User: The target is a SnoaL-like domain-containing protein from Gammaproteobacteria: MQHKSLAYAQLINEFAQRKFTHNDIKSFVHRVFSMYERATVGNPRIPAEAFTDLVDEQVEVQFPDRTIQNRAEFLDWHRWIHGRLRSDDHDISNIQVENLCDGRYQARFQVRWRAEFLDGQYTDLKLEQRWVMREEDDLDHPVIETYQAAIADTLPGSTASEAERR

The starting binder is a nanobody, numbered sequentially along its chain: QVQLQESGGGLVQPGGSLRLSCAASGFTVSDYSMSWVRQAPGEGREWVSTITPNIGFTYYADSVEGRFTIARDNVKNTLYLLMDSLKSDDTAVYYCARYDQDRDFNVRYYWGQGTQVTVSS

The two are predicted to dock like this:
């Protein structure tokens, strides 16, 4: 078996031409979900405006219950969901990163989202996630252009509507 | 077979009220994100309001918030739009819509035939 493959050499060449490694992309995914949790239960809580530079002005978001067509709507959604959440938690798994031929990045992963709502309802969902991200010269993180989340499974004990998923 | 049938449109004076109905068959309305969308002559479709599955959280376009109420009746399997304080700008064909998303991120909308609302003095 070869220790240095053609696939490895190609990956290193692509990295040299790009701003972010695959681990930079994975770290960004974790940070966004950490920010979601701090927006819900943080002290102090971070405001929706902290998400402004994370998404493109024309971001396309697809949730299980709605689509969102730009940054302003995405921030409005954050304000809306925070008004309904008491607490939540995200367990992220299986992040697969792919360099796209046009200089963008694709991440596919799963999230187990557990949340308690102010009305006492509780949810425990497994969600499939697909993000497409680009570079921005003035930012040390990628910018999300496409954000897709779809329900893969509803786990036992859920009582809440699936419409408010991330 | 998924079917949506809107009714309750008509001619009303400014400041008046109207209730639109959308009878659904082939599925349970509380299981899906259900919306009202309107289209004025010569315009594109404009989203009006949505009610979420199960819990039934509601949200509205800025242009109608405070005047319109989306609701559902799970016994009759029917979606409603209660419209108050109607304005001439509310004149449009109103459509009931069901939002569907699968695990591969394919999105589809099921639409009704629409019902005409005309606000005129």
């Amino acid at each position: 078996m070869q220790h240095k493959s053609l696939a490895y050499a190609q990956l290193i060449n692509e990295f040299a031409q790009r701003k972010f490694t695959h681990n930079d992309i994975k770290s960004f995914v974790h940070r966004v979900f950490s920010m979601y949790e701090r927006a819900t239960v943080g002290n102090p809580r971070i405001p929706a405006e902290a998400f402004t530079d994370l998404v493109d002005e024309q971001v396309e978001v697809q949730f299980p219950d709605r689509t969102i067509q730009n940054r302003a709507e995405f921030l409005d959604w954050h304000r809306w969901i925070h008004g309904r959440l008491r607490s939540d938690d995200h367990d992220i798994s299986n992040i697969q990163v792919e360099n796209l031929c046009d200089g963008r990045y694709q991440a596919r992963f799963q999230v187990r989202w557990r949340a308690e709502f102010l009305d006492g309802q509780y949810t425990d969902l497994k969600l499939e996630q697909r993000w497409v991200m680009r570079e921005e010269d003035d930012l040390d993180h990628p910018v999300i252009e496409t954000y897709q989340a779809a329900i893969a499974d509803t786990l036992p004990g859920s009582t809440a509507s699936e419409a408010e998923r991330r | 077979q998924v079917q949506l049938q809107e009714s309750g449109g008509g001619l009303v004076q400014p400041g008046g009220s109207l209730r639109l109905s959308c009878a659904a068959s082939g599925f349970t309305v509380s299981d899906y994100s259900m919306s009202w969308v309107r289209q004025a002559p010569g315009e594109g479709r404009e989203w009006v309001s949505t009610i979420t599955p199960n819990i039934g959280f509601t949200y509205y376009a800025d242009s109608v918030e405070g005047r319109f109420t989306i609701a559902r009746d799970n016994v009759k399997n029917t979606l409603y739009l209660l419209m108050d304080s109607l304005k001439s700008d509310d004149t449009a064909v109103y459509y009931c819509a069901r939002y569907d998303q699968d695990r591969d991120f394919n999105v589809r909308y099921y639409w009704g035939q629409g019902t005409q609302v005309t606000v005129s003095s």

Advisor: None of these binders has been made or tested, so all structures and binding effects are predictions.

User: The first design combines F57→N and F105→I. In CDR2, F57 rests against the target's W80, R84, F117 and E164. In CDR3, F105 lies across target residues E128 to R130 and Q148 to A150, its backbone hydrogen-bonded to Q62. Is this a better or a worse binder?

Advisor: A far worse one, by prediction, with no reliable bound arrangement. Losing two aromatic rings probably removes much of the packing, though their effects cannot be separated here. The starting binder remains the parent.

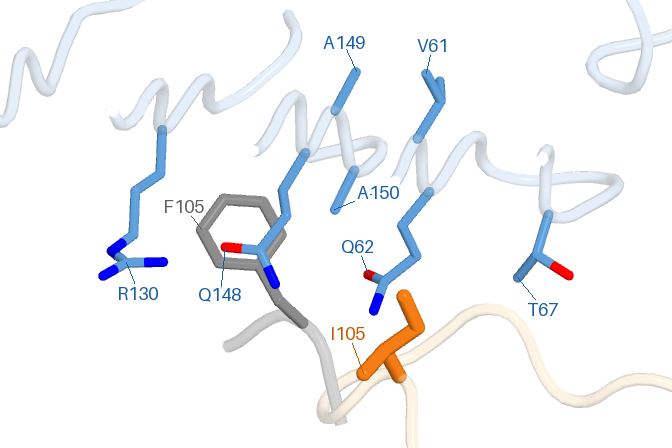
F105→I is overlaid on the parent's pose, with the old side chain gray, the new one orange and target residues, including Q62, R130 and Q148, blue. Here and below, any dashes link polar atoms that lie close in one sampled model; the description keeps to bonds found in a majority of the models.

User: Were the binder to carry only F105→M, changing the ring that covers those two target strands, how would it fare?

Advisor: Likely far worse than the parent, and no convincing complex emerges. Methionine is hydrophobic but flexible, which suggests that this surface needs the flat shape of phenylalanine as well as its nonpolar character.

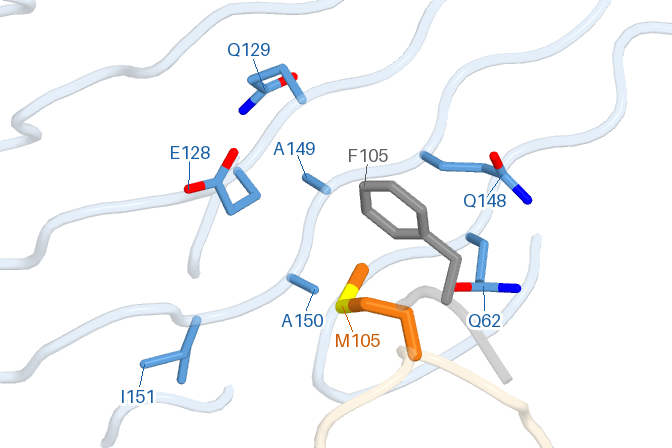
F105→M is overlaid near the target's Q62, E128 and A150.

User: Should I prioritize I55→K? This CDR2 isoleucine sits against the target's Q121, A160 and S161.

Advisor: No, predicted binding falls sharply, and the binder's placement becomes uncertain. Lysine may bring a charge that is costly to bury where a compact, nonpolar side chain fits.

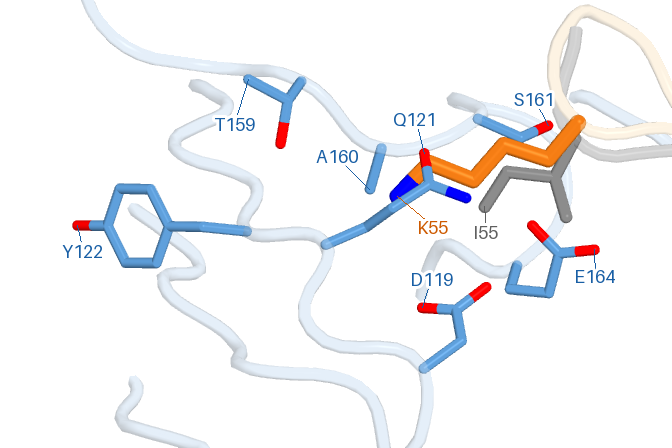
I55→K is overlaid near the target's Q121, A160 and S161.

User: V107 in CDR3 leans on the target's Q62. Does V107→F reduce affinity?

Advisor: Yes, computed affinity drops steeply, with no dependable structure to inspect. The binder's Q101 and F105 also meet the target's Q62, so a bulky ring might crowd that cluster.

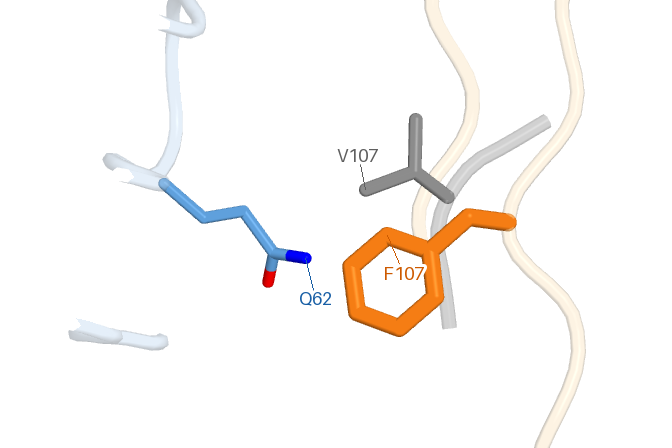
V107→F is overlaid beside the target's Q62.

User: Can you assess T52→N with F105→T? T52 in CDR2 touches the target's A163 and hydrogen-bonds to its E164, while F105 covers the two strands.

Advisor: The prediction is a much worse binder, whose contacts are unresolved. Small, polar threonine probably cannot replace the ring at 105. The separate effect of T52→N is unknown.

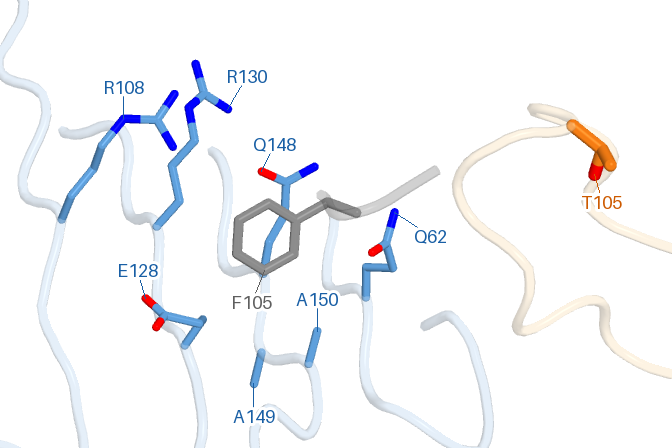
F105→T is overlaid near the target's E128, R130 and Q148.

User: How would the binder fare with Y59→A and F105→R? Besides the ring on the strands, this replaces a CDR2 tyrosine that contacts the target's W80 and hydrogen-bonds to its R66.

Advisor: It is expected to fare far worse than the parent, and it settles into no clear position. Alanine cannot reach as far as tyrosine, and arginine puts a charge at a packing site. Either could be responsible.

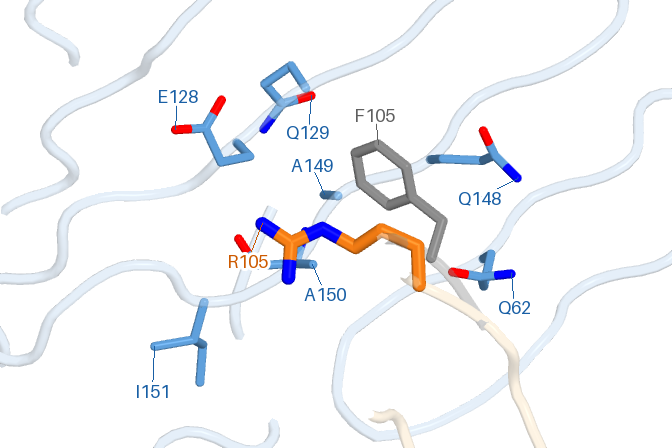
F105→R is overlaid near the target's Q62, E128 and Q148.

User: Should T58→Y with V107→S be a priority? T58 in CDR2 only grazes the target's W80 and R84, and V107 meets its Q62.

Advisor: No, modelled binding is much weaker, and the new contacts cannot be trusted. Serine may give up useful packing, or tyrosine may be too large for its surroundings.

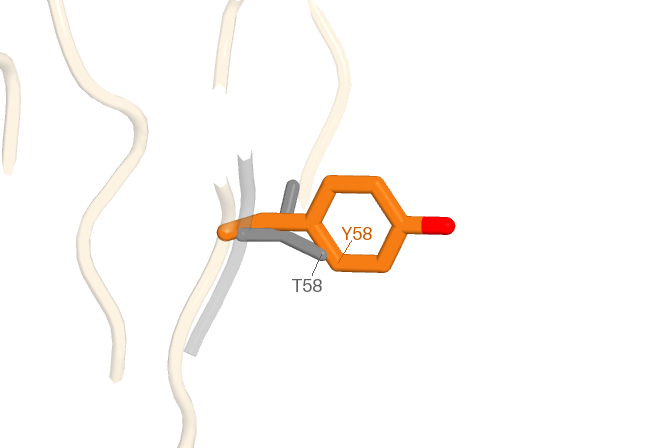
T58→Y is overlaid on the parent's pose, with no target residue close enough to draw.

User: D102 in CDR3 just brushes the target's A150. Does D102→M lower affinity?

Advisor: Yes, predicted affinity falls a long way, leaving no well-defined complex. So faint a contact does not explain the loss. Perhaps aspartate helps shape the loop, as it often does in turns.

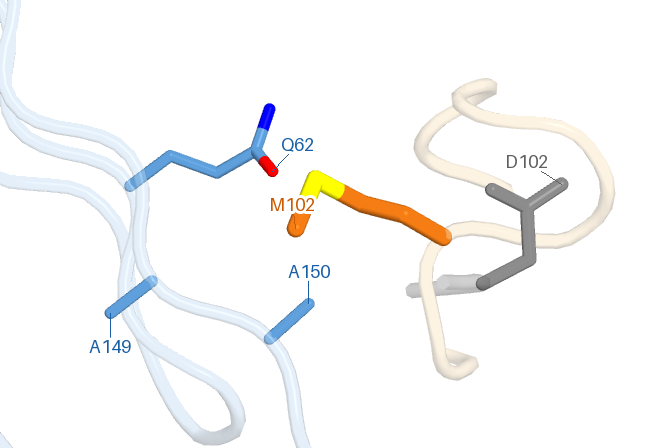
D102→M is overlaid near the target's Q62, A149 and A150.

User: Is the binder better or worse with D102→V and Y109→L? Both CDR3 residues make only glancing contact, with the target's A150 and T67 respectively.

Advisor: Far worse, according to the prediction, which cannot place it with confidence. Both hydrophobic replacements of D102 fit the idea of a disturbed loop, although Y109→L may contribute here.

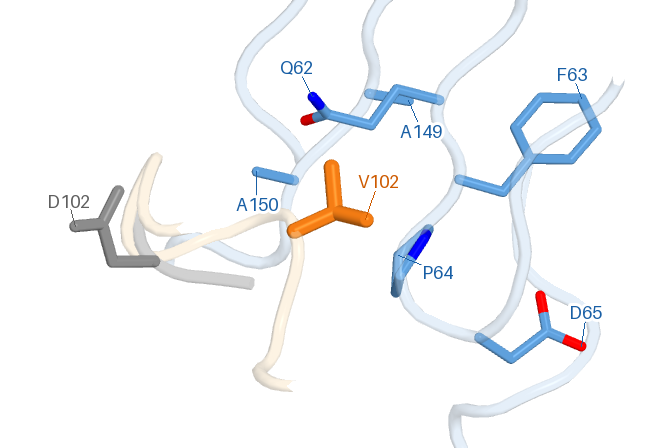
D102→V is overlaid near the target's Q62, P64 and A150.

User: Suppose the binder carries F57→Q and V107→S. F57 nestles among the target's W80, R84, F117 and E164, and V107 adjoins its Q62. How does that compare with the parent?

Advisor: It is predicted to do far worse, with no credible binding geometry. Both mutations swap a nonpolar side chain for a polar one, plausibly weakening two patches at once. The parent is still the starting binder.

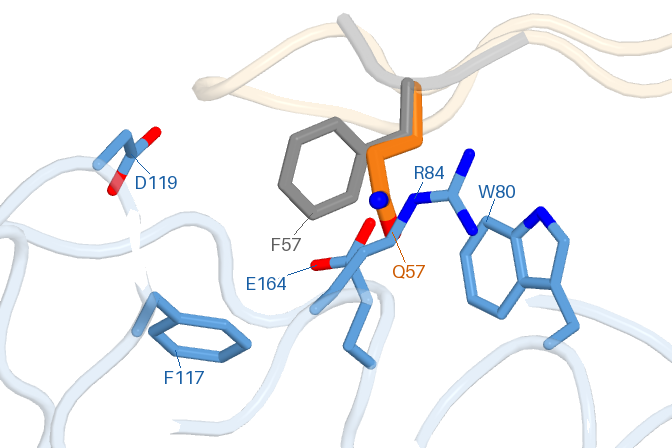
F57→Q is overlaid near the target's W80, R84 and F117.

User: Should I prioritize P53→Q? This CDR2 proline touches the target's A163, and its backbone hydrogen-bonds to the target's S161.

Advisor: Yes, predicted binding rises, and this design becomes the parent. Q53 holds no consistent contact with the target, so its own interactions do not explain the gain. Removing proline's backbone constraint may let CDR2 settle differently. In keeping with that, the binder's F57 and T58 now have different target partners.

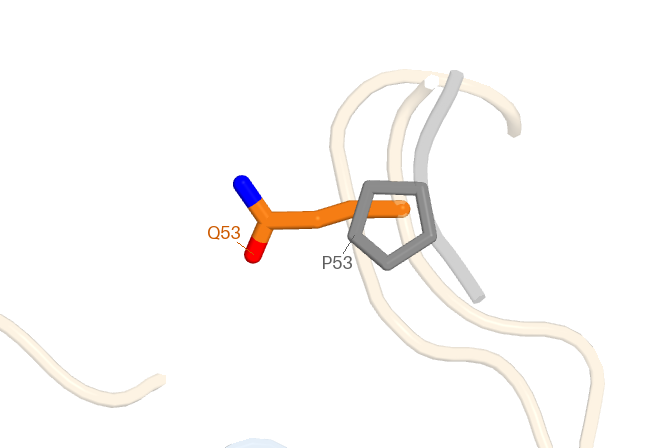
P53→Q is shown with the old binder laid onto the new pose and no target residue close enough to draw.

User: On this parent, does F105→Y reduce affinity? F105 still spans target residues E128 to R130 and Q148 to A150, with its backbone bonded to Q62.

Advisor: Yes, computed affinity decreases greatly, and the binding mode becomes unclear. Tyrosine adds only a hydroxyl, so the site probably lacks either room or a hydrogen-bond partner at the ring's tip. F105 stays.

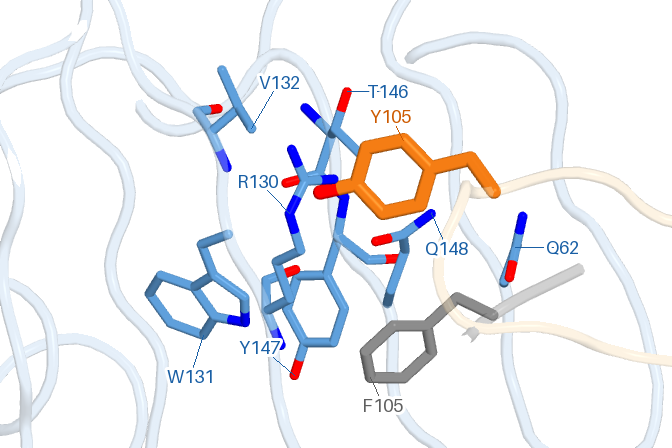
F105→Y is overlaid near the target's R130, T146 and Q148.

User: S33 in CDR1 lies against the target's D65. Does S33→D make a better or a worse binder?

Advisor: A much worse one is predicted, so serine stays. There is no trustworthy complex to examine, but repulsion between two neighboring aspartates is a likely cause.

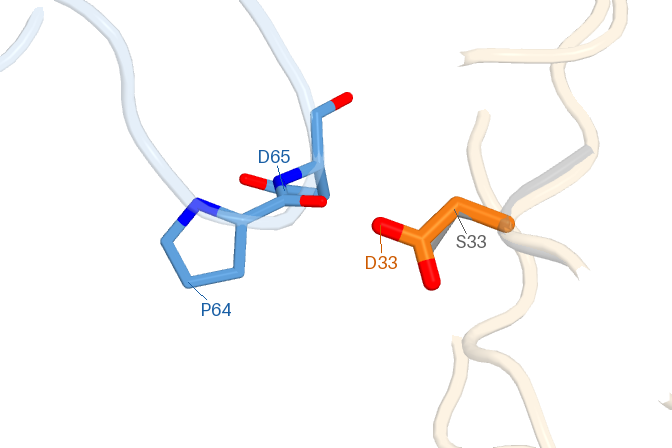
S33→D is overlaid beside the target's P64 and D65.

User: How would the binder fare with T58→Q? In the current parent, T58 hydrogen-bonds to the target's S161 and, through its own backbone, to the target's Q121.

Advisor: Likely better than the parent, so Q58 is carried forward with Q53. It keeps the backbone bond to Q121 and now bonds to the backbone of S161. Elsewhere, the binder's R103 gains a salt bridge with the target's E128. Glutamine's longer, flexible reach may allow a better fit across the interface.

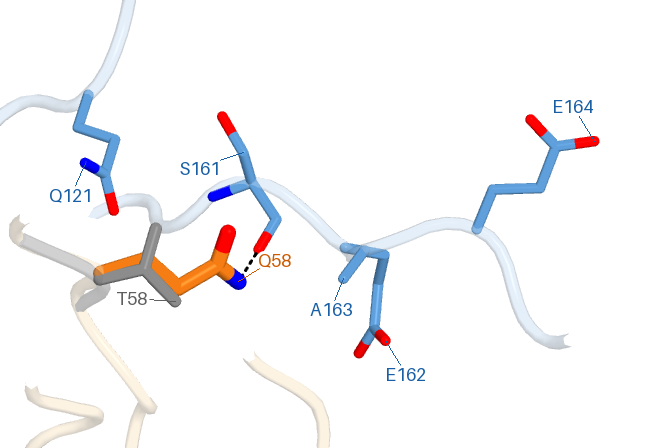
T58→Q is shown with the target's Q121 and S161 to E164.

User: Should I prioritize F57→L with Y99→R? F57 now lies against the target's Q121 to T123, T159 and A160. Y99 in CDR3 runs along target residues P64 to T67 and hydrogen-bonds to the backbone of F63.

Advisor: Yes, modelled binding rises, and both mutations are kept. The binder shifts, placing L57 against the target's W80 and F117. R99 hydrogen-bonds to the target's T67 and to the backbone of its F63, P64 and R66, while resting on D65 and R66.

The binder's T52 gains contact with the target's D65, and its Y59 bonds to that residue's backbone. The binder's I55 trades the target's S158 for F117, while its W47 loses touch with the target's R66 and W80.

Arginine's several hydrogen-bond donors probably suit the backbone carbonyls of this target loop, and leucine may fit the aromatic patch well. Neither mutation appears alone, so neither can take the credit.

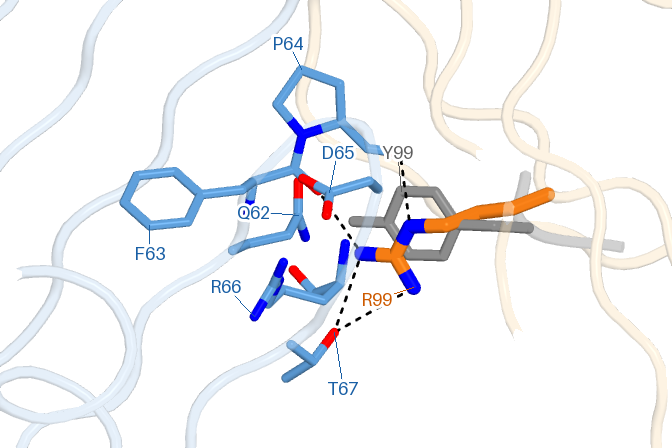
Y99→R is shown with target residues Q62 to T67.

User: Which design is best overall?

Advisor: The one carrying P53→Q, F57→L, T58→Q and Y99→R, which has a confidently modelled interface and is predicted to bind far better than the starting nanobody: QVQLQESGGGLVQPGGSLRLSCAASGFTVSDYSMSWVRQAPGEGREWVSTITQNIGLQYYADSVEGRFTIARDNVKNTLYLLMDSLKSDDTAVYYCARRDQDRDFNVRYYWGQGTQVTVSS

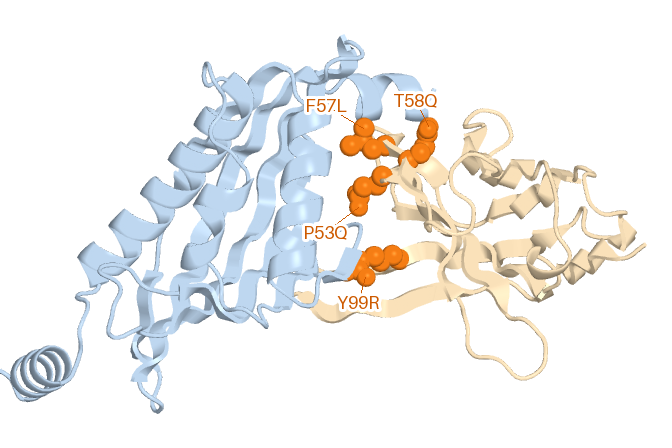
The whole final complex shows the target in pale blue and the binder in pale orange, with side chains that differ from the start as orange spheres.

User: What does this target want from a binder?

Advisor: In CDR3, the predictions favor phenylalanine at 105, lying across the target's two strands, where even methionine or tyrosine does much worse. Nearby, Q101 and a compact V107 meet the target's Q62, and R103 pairs with its E128. Along the target's F63 to T67, the best design offers a small, uncharged S33 and hydrogen bonds from Y59 and R99.

In CDR2, the predictions favor glutamine at 53 and 58, with nonpolar side chains at 55 and 57 facing the target's W80, F117 and A160. L57 and R99 are supported only as a pair.

They argue against a negative charge at 33, lysine at 55 and a bulky ring at 107. They also disfavor a hydrophobic replacement for D102, which seems to matter even though it hardly meets the target.